# Changing a minibinder against a Bacteroidota transcriptional regulator

The target is a transcriptional regulator from Bacteroidota, or possibly one domain of it.

Target sequence: MEKDTTIAEEVLCKSRILAIKDTSDILCGKWKIFILGTLLVTGKMRFMELLHTIDGIGKKMLSKELHDLELNGLIHRTEIKTKPITVEYQLSKQGKTLSKLIEEMITWGSQYRKDLLNLHEKKMNTEI

Starting binder: DEKEEILRKLKFAIRNAERVIDKLEKRPPNGESSEYIRAFFLQIFKRRLRTLVKLYREYKRQQQ

Predicted complex (target, then binder):
């Protein structure tokens, strides 16, 4: 009886560890959250629109990040039969579920920065 | 010639930023939780537009 409970608790713990590792691997890097957030608020965007909207990203890096996000099922890449052919990117259904996570990252990061600035000001005020 | 290319790229980036900002401002608020994210990204895009316009003016002044 207690042996079965312990096994179930260990399985649940391993599952949660794997989930957090997968999340980290899927969202890792400098740009993925920014790309996802941009698509969340803008909807469909073409490659060159994304390139010019996200400050500081290069063509090669954007291409790689979009490829990784597509492979992990967070965005859709759609070819539109225009002349010339237009490629558009948008969040998948699964990618849209990241909205709450993105909100929490913004909130946490904003508070973190405020705390760092307050700590720096206190340090400056205690030194003559 | 190099200055001309930079000005063309800046102009394109400015027009792109203006389109993105306009798109977000015309998108109606809904009951979904995205208003906070929308406001955050709108602020980012507006800051980028201001930077791009400043750079354009500086390069255009040098061209004359």

All structures and binding effects described here, however plausible, were computed rather than measured.

## Trial 1

The starting binder, the first template, received N16->S/R27->V/F40->M/R48->F. Its N16 had hydrogen-bonded to the target's E49 backbone and T53, and R27 to the V41 backbone. Binder F40 had rested on target I106, while R48 made a salt bridge with target D55.

Predicted affinity fell sharply. The variant could not be placed reliably on the target, perhaps because several polar anchors vanished together.

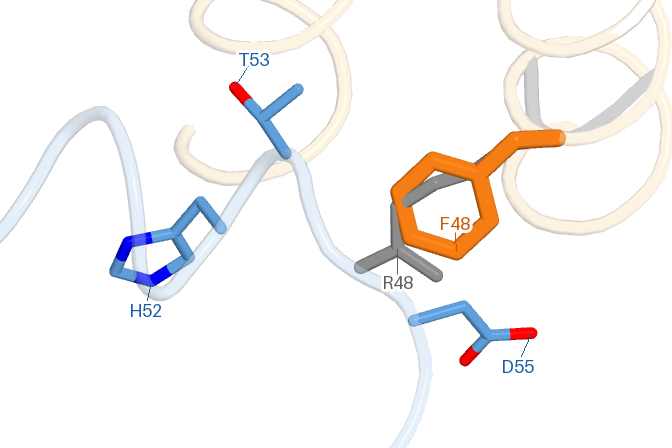
R48->F overlaid on the template's pose near target H52, T53 and D55, with the old side chain gray, the new one orange and target residues blue. Dashes in these pictures mark polar contacts in a single prediction; the text counts only contacts that most of the models share.

## Trial 2

In A13->I/L24->V/F45->R, the outgoing A13 had grazed the target's H52, L24 had lain against its V41 and T42, and F45 against its T53.

The variant ranked far worse. I13 and V24 kept their predecessors' contacts, while R45 bonded to the target's T53 backbone and D55. That new salt bridge probably could not compensate for losing an aromatic ring.

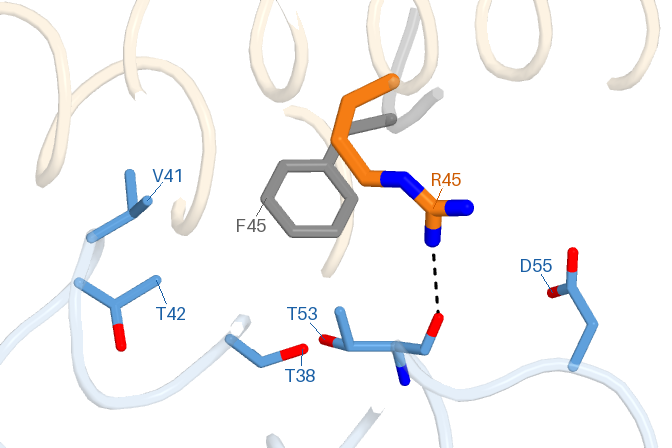
F45->R with target T38, V41, T42, T53 and D55.

## Trial 3

L24->A/F40->Y altered the leucine touching target V41 and T42 and the ring touching target I106.

Predicted affinity rose, and this became the template. A24 still reached V41, and Y40 still met I106. Binder R19 and K23 gained salt bridges to target E49, although K23 and R27 each lost a hydrogen bond to the target backbone. The smaller alanine may have let the first helix settle differently, but neither change was tested alone.

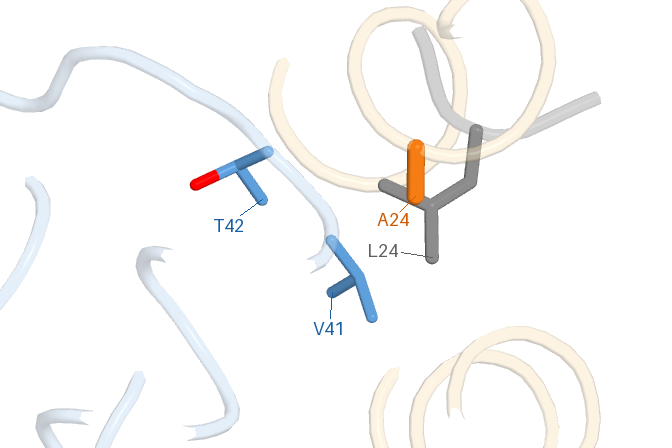
L24->A beside target V41 and T42.

## Trial 4

F12->L/R19->L/V20->L placed leucines along the first helix. F12 had leaned on the target's H52, R19 had paired with its E49, and V20 had brushed its T42, M45 and T53.

A large drop in predicted affinity followed. L20 fitted against target M45 and T53, but L12 and L19 made no lasting contact. Losing both the ring and the charge pair likely outweighed the extra packing.

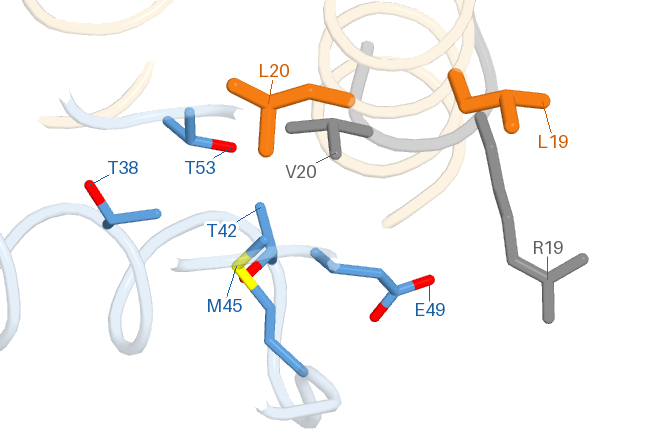
V20->L and R19->L near target T38, T42, M45, E49 and T53.

## Trial 5

Next came R19->A/F41->L/I44->F/R48->Y. The arginines had formed salt bridges with target E49 and D55. Binder F41 had covered target F34, G37, T38 and V41, and I44 had touched F34.

This design ranked much worse. No dependable complex emerged, plausibly because both salt bridges were removed while the hydrophobic center was reshaped.

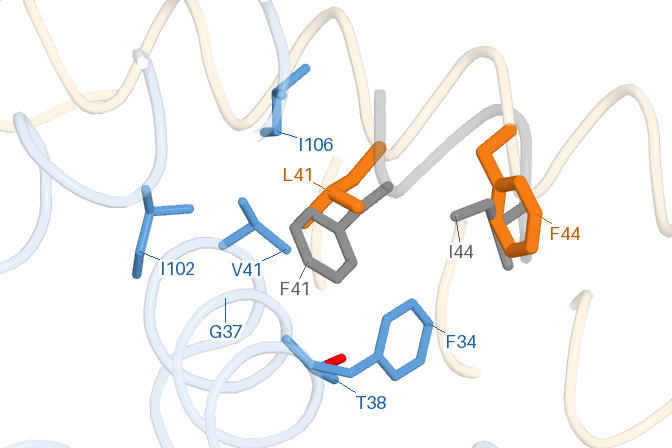
F41->L and I44->F with target F34, G37, T38, V41, I102 and I106.

## Trial 6

R27->K/F45->W/R48->K kept each residue's chemical class. R27 had contacted the target from L40 to G43, F45 had spanned its T38, V41, T42 and T53, and R48 had bonded to its H52 backbone and D55.

Predicted affinity held about level, and the template stayed. K27 lost a backbone hydrogen bond, but W45 covered the same patch and K48 kept both polar links. A large aromatic at 45 and a positive charge at 48 appeared to matter more than the exact residue.

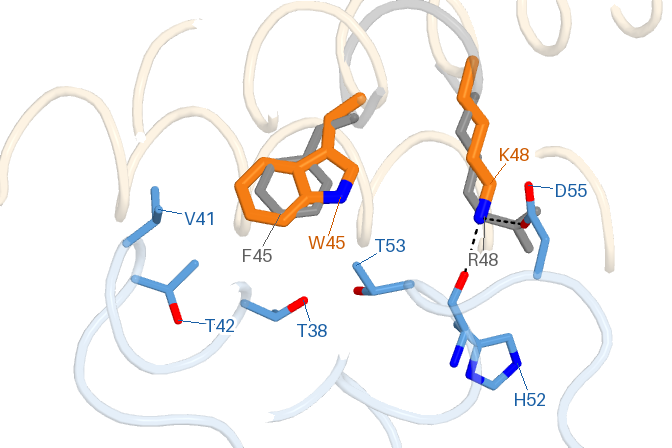
F45->W and R48->K with target T38, V41, T42, H52, T53 and D55.

## Trial 7

The changes were E32->D/S33->V/Y36->T/T51->N. Binder E32 and T51 had lacked stable target contacts, and S33 had skimmed target S99. Y36 had lain on target E103 and I106, hydrogen-bonding to T107.

The result ranked better and replaced the template. V33 met target L40, T36 retained only E103, and the unchanged binder S34 gained a hydrogen bond to E103. D32 came just within reach of target S99, while N51 remained uninvolved. A closer fit of the loop may explain the gain, though no single change can be credited.

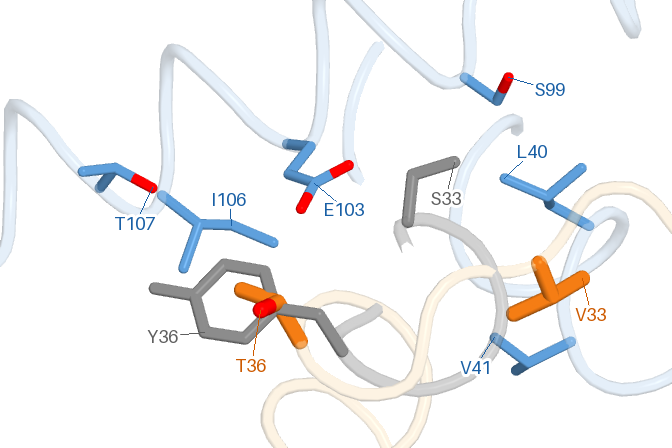
Y36->T and S33->V among target L40, V41, S99, E103, I106 and T107.

## Trial 8

S34->K/Y40->W replaced the serine bonded to target E103 and the tyrosine on target I106.

Predicted affinity fell. W40 still touched I106, and K34 lay against target K100 and E103 without forming a salt bridge. The neighboring positive charge may have disfavored lysine, or tryptophan may have been too bulky.

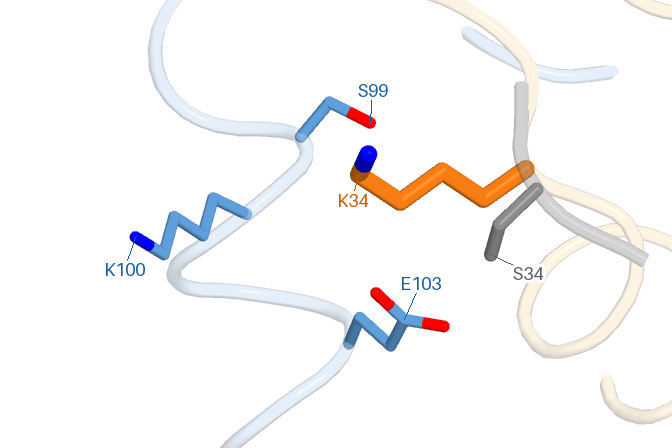
S34->K near target S99, K100 and E103.

## Trial 9

Before A24->S/Y40->R/I44->L/F45->L, binder A24 had touched target V41, Y40 had met I106, and I44 had grazed F34. Binder F45 had covered the target patch around T38 and T53.

The ranking was far worse. The binder's placement became uncertain, with the loss of both aromatic rings a likely cause.

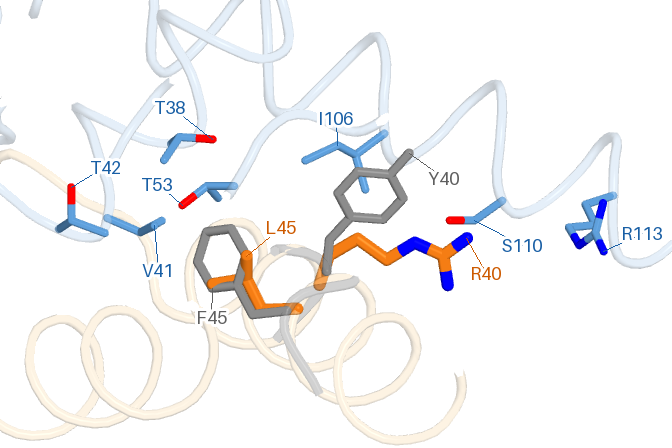
F45->L and Y40->R with target T38, V41, T42, T53, I106, S110 and R113.

## Trial 10

D32->S/F41->S/F45->L changed an aspartate at the edge of target S99 and the two phenylalanines that together covered target F34, G37, T38, V41, T42 and T53.

Predicted affinity dropped steeply. There was no trustworthy bound arrangement to inspect, but serine and leucine presumably left too much of this surface uncovered.

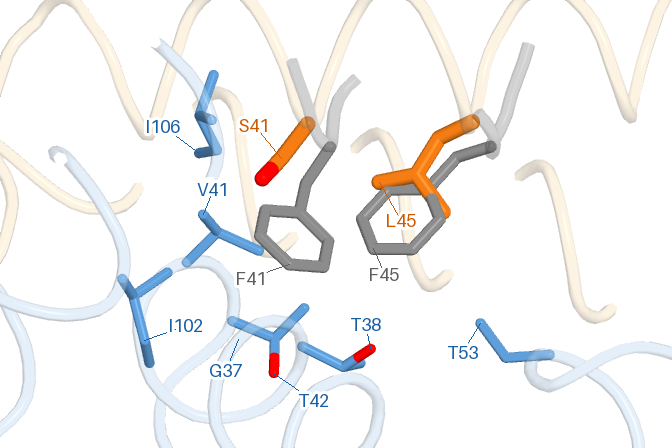
F41->S and F45->L with target G37, T38, V41, T42, T53, I102 and I106.

## Trial 11

In R19->N/K23->Y/F45->N, the original R19 had only just reached target E49. K23 had bonded to that glutamate and the target's K44 backbone, and F45 had occupied its usual patch.

This variant ranked far below the template. N19 lost contact, Y23 kept only target T42, and N45 merely brushed target T53. Reduced charge pairing and reduced burial probably both contributed.

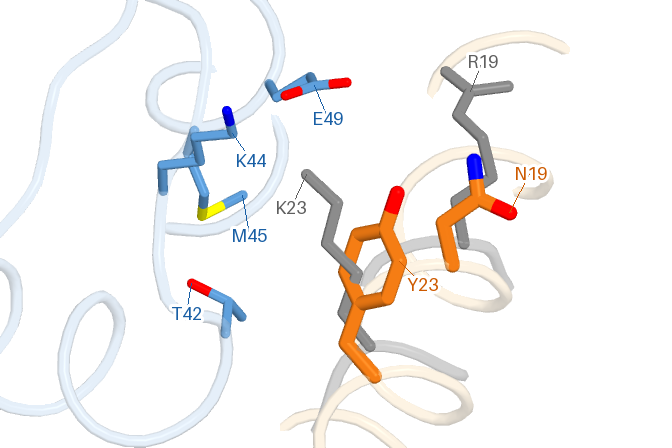
K23->Y and R19->N near target T42, K44, M45 and E49.

## Trial 12

A13->K/Y40->M/F45->H involved the alanine near target H52, the tyrosine on target I106 and the phenylalanine across target T38, V41, T42 and T53.

The loss in predicted affinity was large. K13 and M40 preserved the earlier contacts, but H45 reached only T53, and binder F41 slipped off target F34 and G37. A smaller, more polar ring seemed a poor match for this largely nonpolar patch.

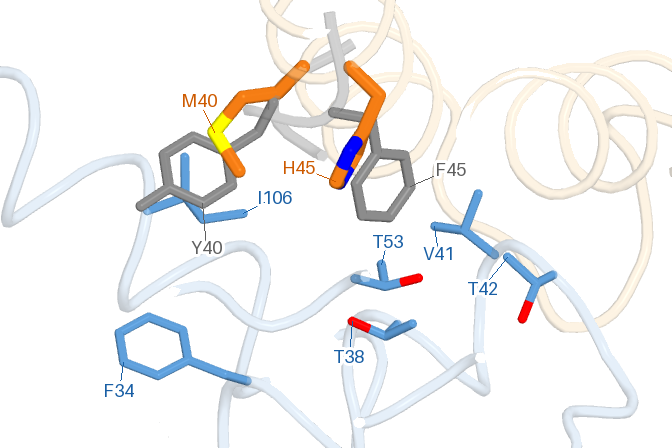
F45->H and Y40->M with target F34, T38, V41, T42, T53 and I106.

## Trial 13

V33->T/I37->L/Y40->L/F41->L reworked the loop and second helix. V33 and I37 had shared target L40, Y40 had touched I106, and F41 had covered F34, G37 and V41.

It ranked much worse. T33 hydrogen-bonded to the target's L40 backbone, L37 lost L40, and the leucines at binder positions 40 and 41 kept the same partners. The contacts explain little of so large a drop, though leucine may bury less surface than a ring.

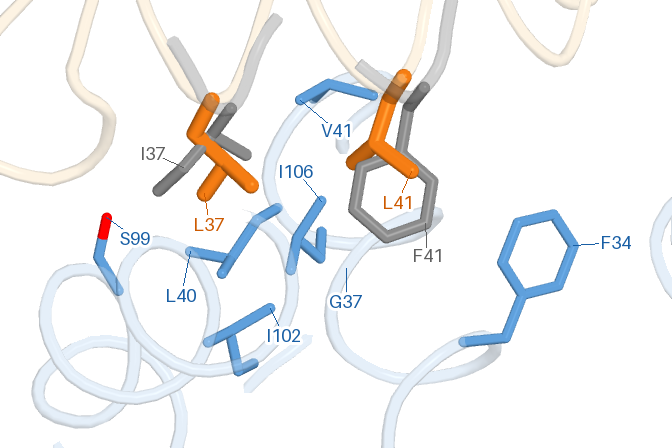
F41->L and I37->L with target F34, G37, L40, V41, S99, I102 and I106.

## Trial 14

With V20->I/R38->V/Y40->F, the residues replaced were a valine lightly touching target T42, M45 and T53, an arginine skimming target V41, and the tyrosine on target I106.

Predicted affinity declined. I20 pressed on M45, while V38 and F40 made the same contacts as before. Binder K23 lost its salt bridge to target E49, which may account for some of the decline.

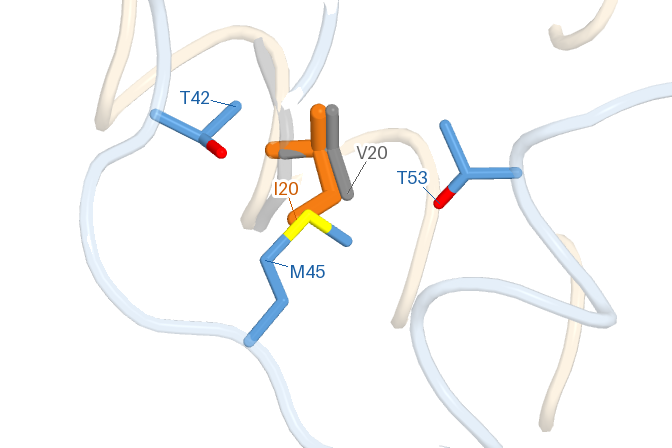
V20->I near target T42, M45 and T53.

## Trial 15

N16->D/V20->T/R38->F revisited three positions. N16 had touched target H52 and hydrogen-bonded to the E49 backbone and T53. V20 and R38 had made only glancing contacts, near target M45 and V41 respectively.

Predicted affinity rose, making this the template. D16 hydrogen-bonded to target H52, despite lying near the like-charged E49. T20 fitted against target M45 and hydrogen-bonded to T53, and F38 settled on target V41. Threonine, about the size of valine, apparently suited a spot offering both nonpolar surface and a hydroxyl partner, although the three changes were not separated.

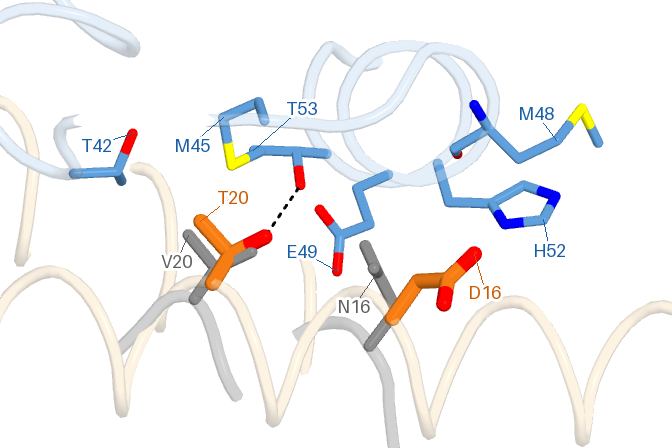
N16->D and V20->T with target T42, M45, M48, E49, H52 and T53.

## Trial 16

E4->Q/I44->L changed two residues that had no persistent target contact in the template.

The ranking was essentially unchanged, so neither was kept. Q4 stayed clear of the target and L44 reached its F34, a contact that seemed to add little.

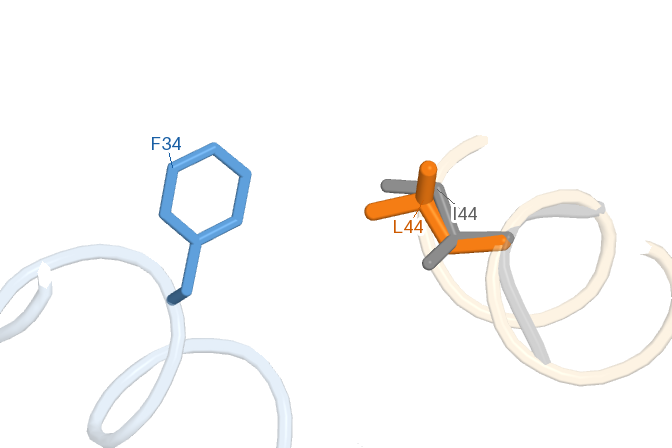
I44->L beside target F34.

## Trial 17

In R27->H/Y40->F/F41->Y, the outgoing R27 had bonded to the target's V41 backbone and touched T42 and G43. Binder Y40 had rested on target I106, and F41 on F34, G37 and V41.

The variant ranked worse. H27 retained just a hydrogen bond to the target's T42 backbone, and F40 stayed on I106. Y41 added a bond to the target's I33 backbone and a contact with I102. Burying its hydroxyl may have been costly, but Y40->F, shared with trial 14, could also have been responsible.

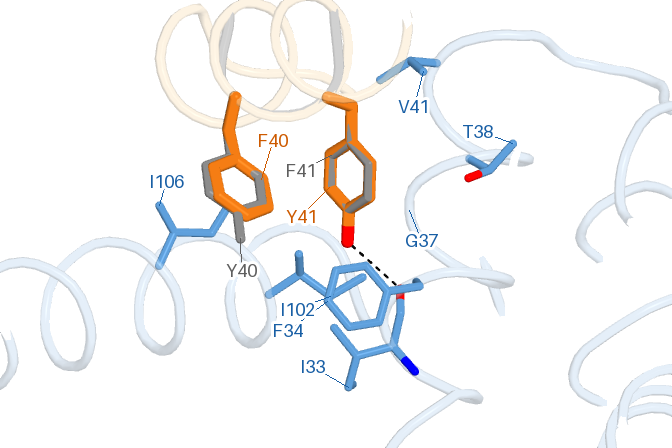
F41->Y and Y40->F with target I33, F34, G37, T38, V41, I102 and I106.

## The resulting design

The best design came from trial 15 and also carried the changes from trials 3 and 7. It ranked far better than the start, with a confidently predicted interface.

Final binder: DEKEEILRKLKFAIRDAERTIDKAEKRPPNGDVSETIFAYFLQIFKRRLRNLVKLYREYKRQQQ

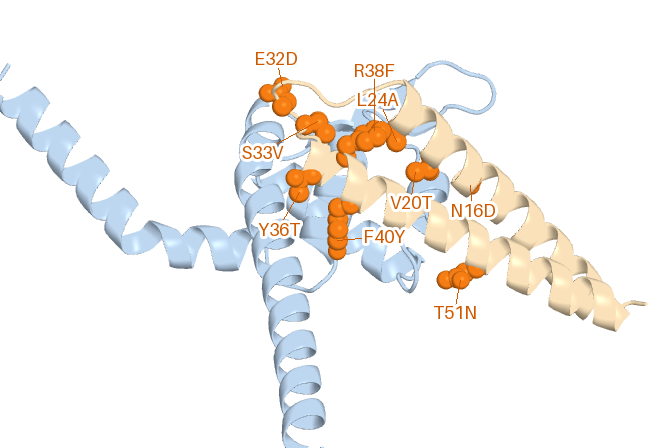
The whole final complex, with the target pale blue, the binder pale orange and the side chains that differ from the start shown as orange spheres.

## What this target wants

The predictions favored an aromatic center: phenylalanine at binder position 41 over target F34, G37 and V41, and phenylalanine or tryptophan at 45 over target T38, T42 and T53. Tyrosine at 40, against target I106, was the preferred neighbor. Nonpolar V33, I37 and F38 extended the binder's coverage across target L40 and V41.

Around that center, the better-ranked designs placed positive side chains at 19 and 23 for target E49, and at 48 for target D55. Small polar residues supplied hydrogen bonds, with binder D16, T20 and S34 meeting target H52, T53 and E103 respectively. The best design also had a small alanine at 24 and an arginine at 27 reaching the target backbone.

Because changes always came in groups, these preferences remain inferences. The predictions argued most consistently against putting smaller or nonaromatic residues at 41 or 45, replacing Y40, or removing the positive charges that face the target's acidic residues.